Nanobody recognition of a Spiribacter KilA-N domain protein

The target is a KilA-N DNA-binding domain-containing protein from Spiribacter.

Target sequence: MNPPGTALYRHRGVDVATLRQLDQWAAAPKGTAFRAFKRCQAGLVEERDFFVEPIDAPSDAAAAALIERLRADGRLYPSSHVAILLSRAACSRLQVMPGSDGR

Starting nanobody, numbered sequentially along the chain: EVQLQASGGGLVQPGGSLRLSCAASGITSSRPRMSWYRQAPGKQREVVATISTSGIISYQDSVEGRFTISRDMAKNTVYLQMNSLKPEDTAVYFCNAWVLDSPEGFYWGQGTQVTVSS

Here is the predicted structure of the unmutated complex.
Amino acid sequence: MNPPGTALYRHRGVDVATLRQLDQWAAAPKGTAFRAFKRCQAGLVEERDFFVEPIDAPSDAAAAALIERLRADGRLYPSSHVAILLSRAACSRLQVMPGSDGR
Amino acid sequence: EVQLQASGGGLVQPGGSLRLSCAASGITSSRPRMSWYRQAPGKQREVVATISTSGIISYQDSVEGRFTISRDMAKNTVYLQMNSLKPEDTAVYFCNAWVLDSPEGFYWGQGTQVTVSS
């Protein structure tokens, strides 16, 4: 099952989503998905499960174009200096849940 | 405040070697993600080598086999050993750190010039 907002992005042949997309899906405050990412990070492999693209210095032209789309679509927090791009499998492992509706 | 300074650049002949150092201060996490970038005149800044927070090392294809990234965790210092240097390696080399505390914890240092010419 895809997260709410169903638009995944393509990066290096992998369907990816941002941390902000996970927060938006869960109706969770900023930082919720990032905390989940930090908790899981030891079990995630960069360049397989997630990718890191500095917003000011993307790795190539395709990454630069992706950053522009993510910004235009509201998928990056304005304060972010990096885009953390999570594979579909990594998104599932973070288990960011829609928990704010029960609070 | 996080501060980064790259050093060790210079002028070398093709085939030569240099070792760059990046000293970091003000980092509170025990294992930041550290990278080397370079920027040649008239070109965009590009990633050269990275050590992730979990110690996974990656290289740009054009330098793999010639460059080696390493770090001294006690000194929060990252090194780039550059062997078999080519004129196309000429650039200002920068280090950066992502300190994992937040997406805003991404820092750049001033660079060091590397020039490869006869």

All structures and effects on binding are computed estimates, untested by experiment.

1. It would seem that Arg33Tyr lowers predicted affinity for the target. Binder Arg33, in CDR1, forms a salt bridge with target Glu46 and packs against target Val52. Tyrosine offers a packing surface but no positive charge, a likely reason for the loss. The mutant has no reliably modeled pose, and the starting design remains the incumbent.

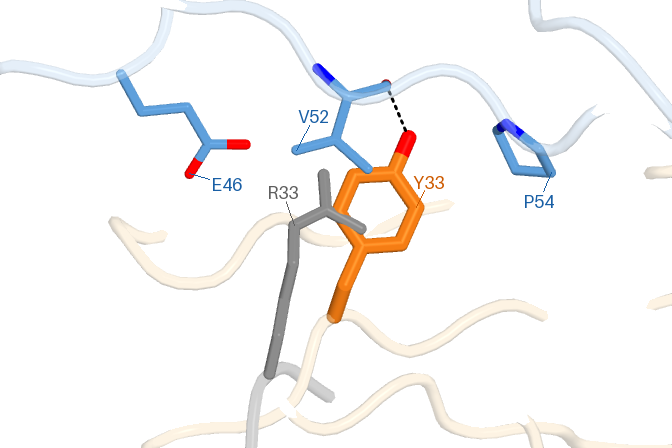
Arg33Tyr beside target Glu46, Val52 and Pro54, with the old side chain in gray, the new in orange and target residues in blue. Here and below, any dashes link polar atoms that lie close in one sampled model; the description keeps to bonds found in a majority of the models.

2. For Thr53Asn/Phe106Gly, the predicted binding verdict is unfavorable. In the incumbent, Thr53 of CDR2 hydrogen-bonds to target Gln41, while Phe106 of CDR3 lies against target Pro54, His81 and Val82. Asparagine shifts the hydrogen-bonding groups, and glycine removes a nonpolar side chain altogether. Either could explain the decline, and the mutant's placement is too uncertain to say which.

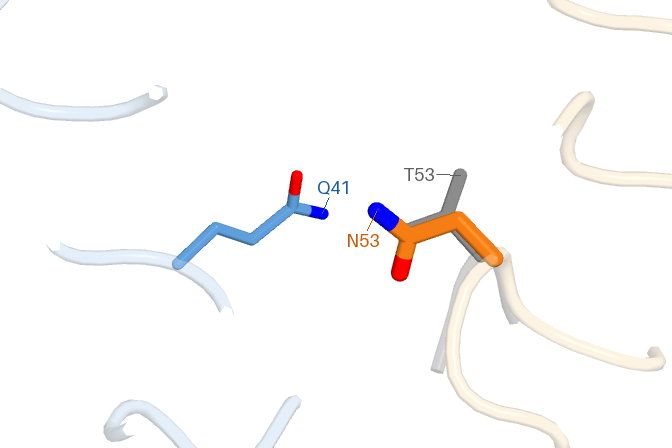
Thr53Asn near target Gln41, with the mutant laid onto the incumbent's pose.

3. The Pro103Gln/Glu104Leu mutant looks like a step backward in predicted binding. In CDR3, Pro103 rests on target Phe34 and Ser80 and makes a backbone hydrogen bond with target His81, while Glu104 hydrogen-bonds to target Ser79. Glutamine may loosen a turn that proline holds rigid, and leucine has no polar group to offer the serine. No dependable pose emerges, and both edits are dropped.

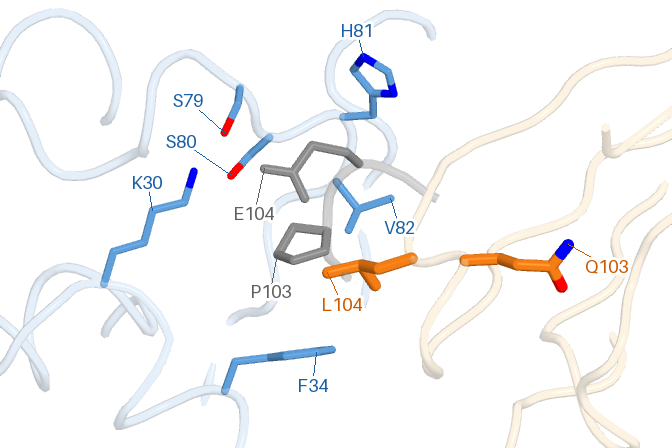
Pro103Gln/Glu104Leu laid onto the incumbent's pose, near target Phe34, Ser79, Ser80 and His81.

4. Calculations indicate that Trp98Phe/Leu100Gln disfavors complex formation. Trp98 of CDR3 covers a hydrophobic patch formed by target Phe37, Val52, Val82 and Ile84, and binder Leu100 leans on Gln41 in a target helix. The smaller phenylalanine ring plausibly covers less of the patch, while glutamine makes position 100 polar. The mutant cannot be placed with confidence, and the two effects are not separable.

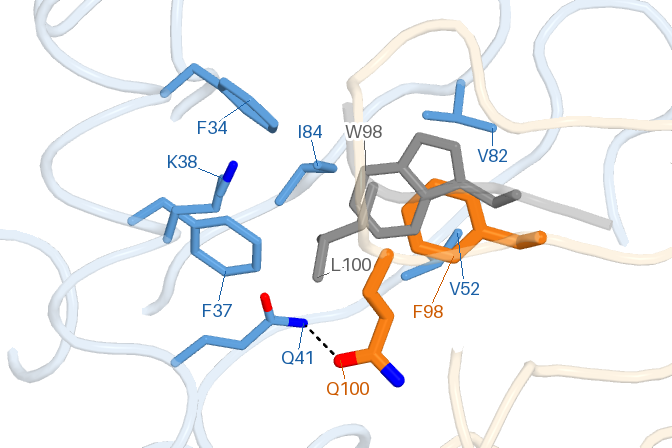
Trp98Phe/Leu100Gln among target Phe37, Gln41, Val52, Val82 and Ile84.

5. Arg33Tyr/Phe106Leu would seem to leave predicted affinity lower. Tyrosine again gives up the salt bridge to target Glu46, and leucine replaces the ring lying on target Pro54, His81 and Val82. The pose is unresolved. Since Arg33Tyr is unfavorable alone, this result says little about leucine at 106.

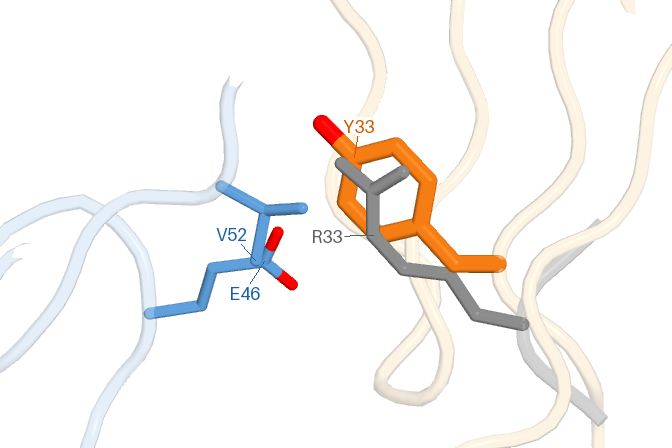
Arg33Tyr beside target Glu46 and Val52.

6. Looking at Arg33Asp/Leu100Ala, the computed binding verdict is strongly unfavorable. Aspartate puts a negative charge where arginine pairs with target Glu46, and alanine shortens the side chain that reaches target Gln41. Repulsion between the acids is a reasonable explanation, although the mutant has no trustworthy pose and neither edit is tested alone.

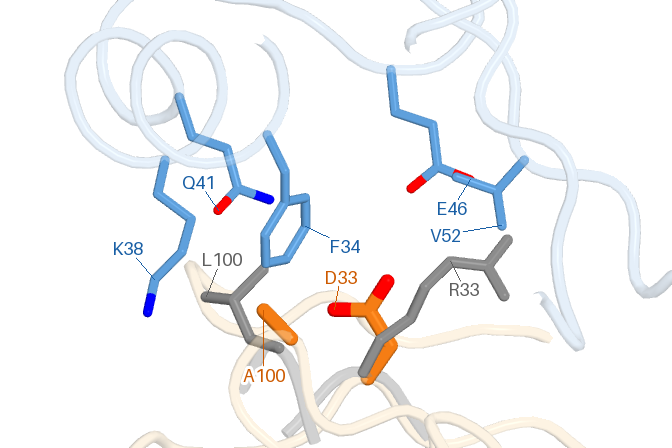
Arg33Asp/Leu100Ala laid onto the incumbent's pose, near target Gln41, Glu46 and Val52.

7. Arg33Asp/Leu100Phe looks like a large step backward in predicted binding. The side chain facing target Gln41 now grows instead of shrinking, yet the pose is again uncertain. Similar losses with such different residues at 100 point toward the shared charge reversal opposite target Glu46. The starting design is still the incumbent.

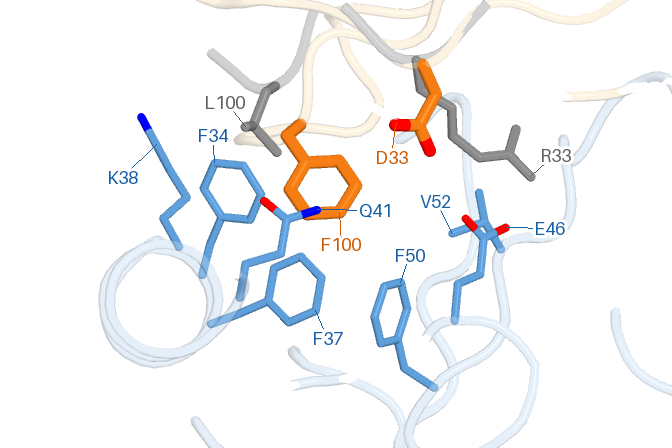
Arg33Asp/Leu100Phe laid onto the incumbent's pose, near target Phe37, Gln41, Glu46 and Val52.

8. Calculations indicate that Ile56Thr/Ser58Arg favors complex formation. In CDR2, Ile56 only grazes target Val45 and Glu46, and Ser58 has no stable partner. Thr56 makes no steady contact here, but Arg58 forms a salt bridge with target Glu47. That pairing may outweigh the nearby like charge of target Arg12, though the threonine could also contribute. This mutant becomes the incumbent.

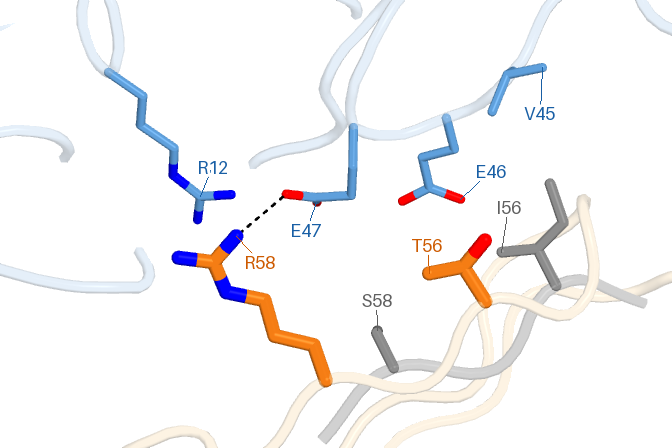
Ile56Thr/Ser58Arg near target Arg12, Val45, Glu46 and Glu47.

9. It would seem that Thr53Tyr/Trp98Phe/Ser102Tyr/Pro103Ile leaves predicted affinity far lower. In the new incumbent, Thr53 hydrogen-bonds to target Glu46 through both backbone and side chain, and Trp98 covers target Val52, Val82 and Ile84. Ser102 of CDR3 brushes target Phe34, while Pro103 makes backbone hydrogen bonds with target His81 and Val82. The edits add bulk at 53 and 102, shrink the ring at 98 and free the backbone at 103. Without a reliable pose, no single cause can be assigned.

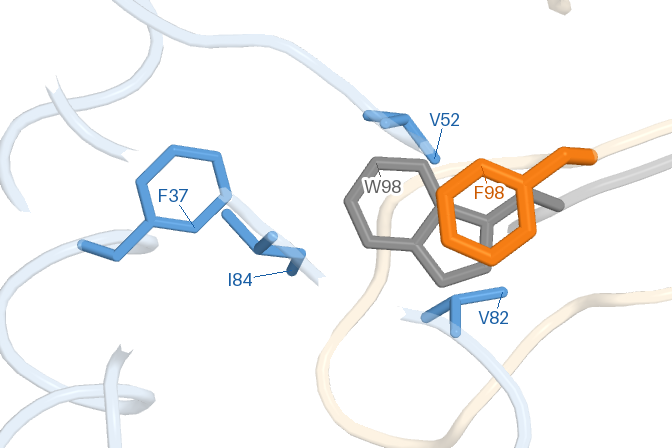
Trp98Phe against target Phe37, Val52, Val82 and Ile84.

10. For Arg33Asp/Thr53Tyr/Ser102Thr/Phe106Ile, the predicted binding verdict is strongly unfavorable. Arg33 and Thr53 both engage target Glu46, so a like charge at one position and a bulky ring at the other probably disrupt the same site. The edits also add a methyl group near target Phe34 and remove the ring on target Pro54, His81 and Val82. The pose is undetermined, and the incumbent stands.

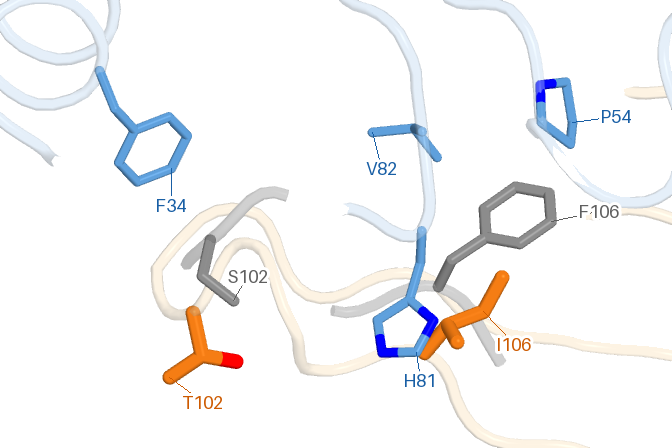
Ser102Thr/Phe106Ile near target Phe34, Pro54, His81 and Val82.

11. The Asp101Leu/Ser102Lys mutant looks about even with the incumbent in predicted binding. These CDR3 positions are peripheral: Asp101 skims target Phe34 and Lys38, and Ser102 skims the same phenylalanine. Leu101 has no steady contact, and Lys102 remains marginal. Elsewhere, binder Arg58 gains packing on target Glu47, while binder Glu104 loses its hydrogen bond to target Ser79. Slight contact may explain the tolerance of such large chemical changes. Neither edit is kept.

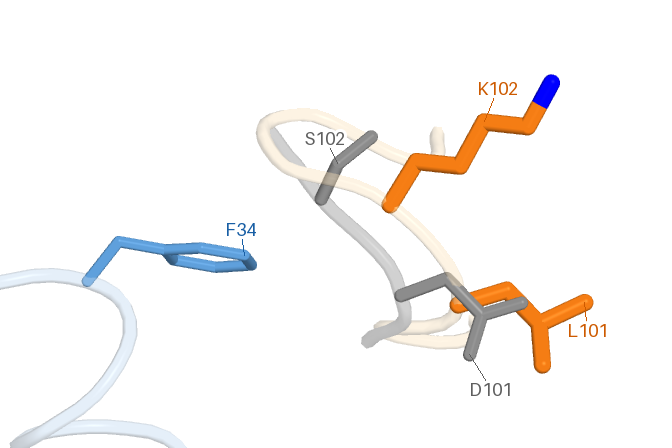
Asp101Leu/Ser102Lys beside target Phe34.

12. Calculations indicate that Gly105Pro/Phe106Leu favors complex formation. Position 105 in CDR3 has no steady target contact before or after. Leu106 keeps the packing on target His81 and Val82 but loses Pro54. Meanwhile, binder Trp98 gains target Phe50, and binder Leu100 gains target Phe34. Proline may stiffen the loop while the smaller leucine lets it settle, but neither can be credited alone. Both edits enter the incumbent.

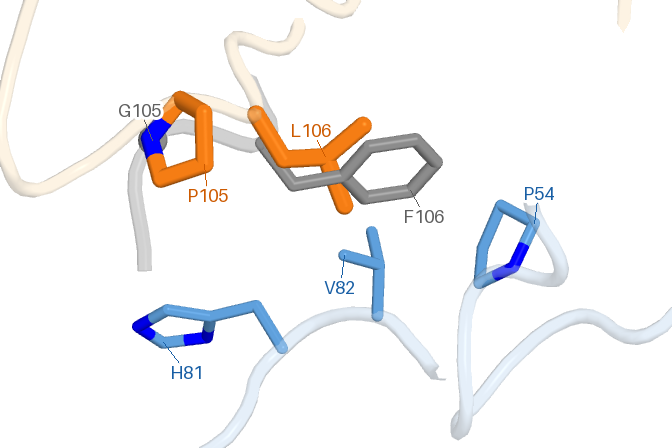
Gly105Pro/Phe106Leu near target Pro54, His81 and Val82.

13. Ser54His/Arg58Leu would seem to lower predicted affinity sharply. In CDR2, His54 preserves serine's hydrogen bond to the backbone of target Glu46 and adds packing on target Val45. Leu58 gives up the salt bridge to target Glu47 and makes only glancing contact with it and with target Arg12. The lost ion pair is the likelier cause, despite the relief of like charges, though a cost from histidine cannot be excluded. The incumbent is unchanged.

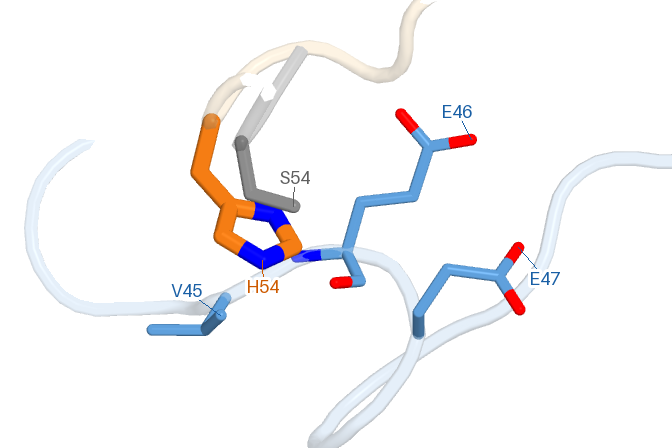
Ser54His beside target Val45, Glu46 and Glu47.

14. Looking at Ser52Ala, the predicted binding verdict is neutral. Serine and alanine at this CDR2 position both pack against target Glu46, so the hydroxyl appears dispensable. The edit is not adopted at this step.

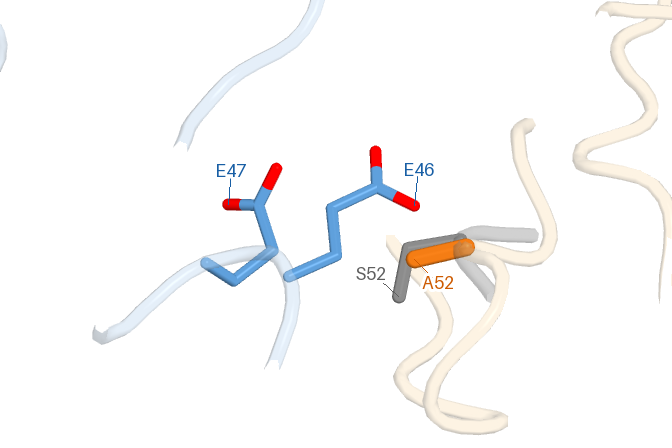
Ser52Ala beside target Glu46 and Glu47.

15. The Met34Val mutant looks like an improvement in predicted binding. Neither residue at this CDR1 position makes steady contact with the target, so contacts do not explain the gain. The β-branched valine might steady the backbone next to binder Arg33, but that is conjecture. The edit joins the incumbent.

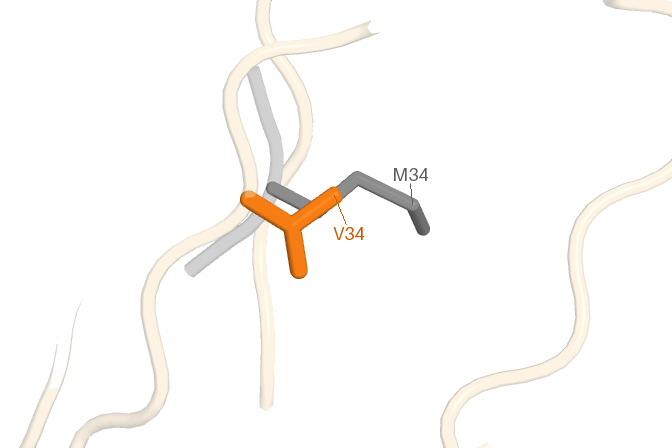
Met34Val, with no target residue close enough to be drawn.

16. Calculations indicate that Arg31Lys/Ser52Ala/Gly55Asp/Leu100Pro favors complex formation. Positions 31 in CDR1 and 55 in CDR2 have no steady target contact in either design, and Ala52 packs on target Glu46 as serine does. Leu100 touches target Phe34, Phe37, Lys38 and Gln41, whereas Pro100 retains only the glutamine. Binder Leu106 also loses target His81. These thinner contacts do not account for the gain, although proline may help preorganize CDR3. All four edits are carried forward.

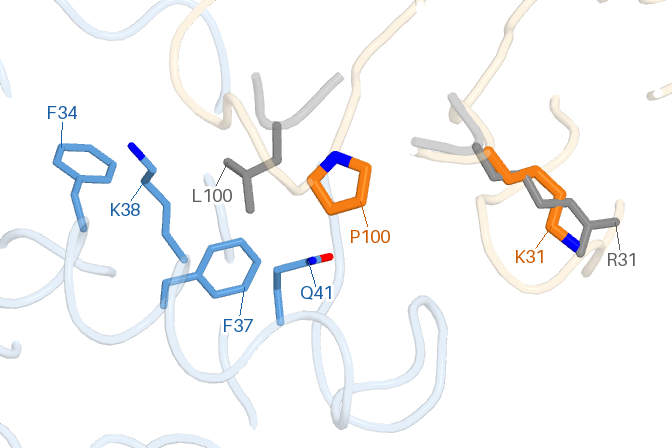
Arg31Lys/Leu100Pro, with target Phe34, Phe37, Lys38 and Gln41.

17. It would seem that Thr53Ser/Glu104Gly leaves predicted affinity much lower. Thr53 hydrogen-bonds to target Glu46, but Ser53 scarcely reaches it, perhaps because threonine's methyl group helps orient the residue. Glu104, which packs on target Phe34 in the incumbent, becomes a flexible glycine that only brushes target His81. New packing between binder Pro105 and that histidine evidently does not compensate. Either edit may be responsible, and neither is kept.

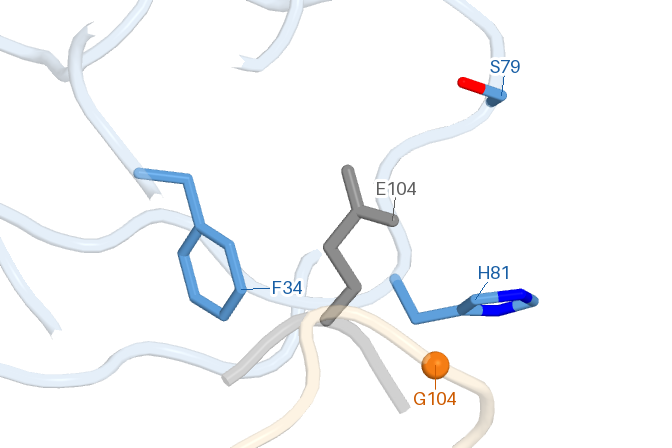
Glu104Gly near target Phe34, Ser79 and His81.

The best design overall is mutant 16, which has a confidently modeled interface and is predicted to bind far better than the starting nanobody. It carries Arg31Lys/Met34Val/Ser52Ala/Gly55Asp/Ile56Thr/Ser58Arg/Leu100Pro/Gly105Pro/Phe106Leu.

Final sequence: EVQLQASGGGLVQPGGSLRLSCAASGITSSKPRVSWYRQAPGKQREVVATIATSDTIRYQDSVEGRFTISRDMAKNTVYLQMNSLKPEDTAVYFCNAWVPDSPEPLYWGQGTQVTVSS

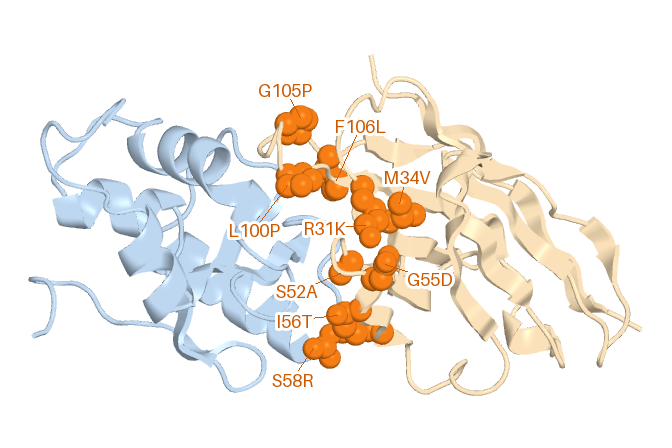
The final complex, with the target in pale blue, the binder in pale orange and side chains that differ from the start as orange spheres.

The predictions favor a binder that meets the target's acidic loop with positive charges and hydrogen bonds. Binder Arg33 pairs with target Glu46, and binder Arg58 with target Glu47. Binder Thr53 and Ser54 add hydrogen bonds to Glu46, with a small residue at binder position 52 packed alongside.

They also favor a broad aromatic side chain at binder position 98, where tryptophan covers target Phe37, Phe50, Val52, Val82 and Ile84. Leucine suffices at 106, against target Pro54 and Val82, when paired with Pro105. Binder Pro100, Pro103 and Glu104 lie along the target helix bearing Phe34, Phe37, Lys38 and Gln41, suggesting that a conformationally restrained CDR3 suits this surface. Framework Tyr37, Val47 and Trp108 contact the target loop at Ala57 and Ser59, but their importance is untested.

The predictions argue against removing the positive charge at binder position 33, and especially against reversing it. Losing Arg58, shrinking Trp98 and replacing Thr53, Pro103 or Glu104 also appear best avoided, although that evidence comes only from combined edits.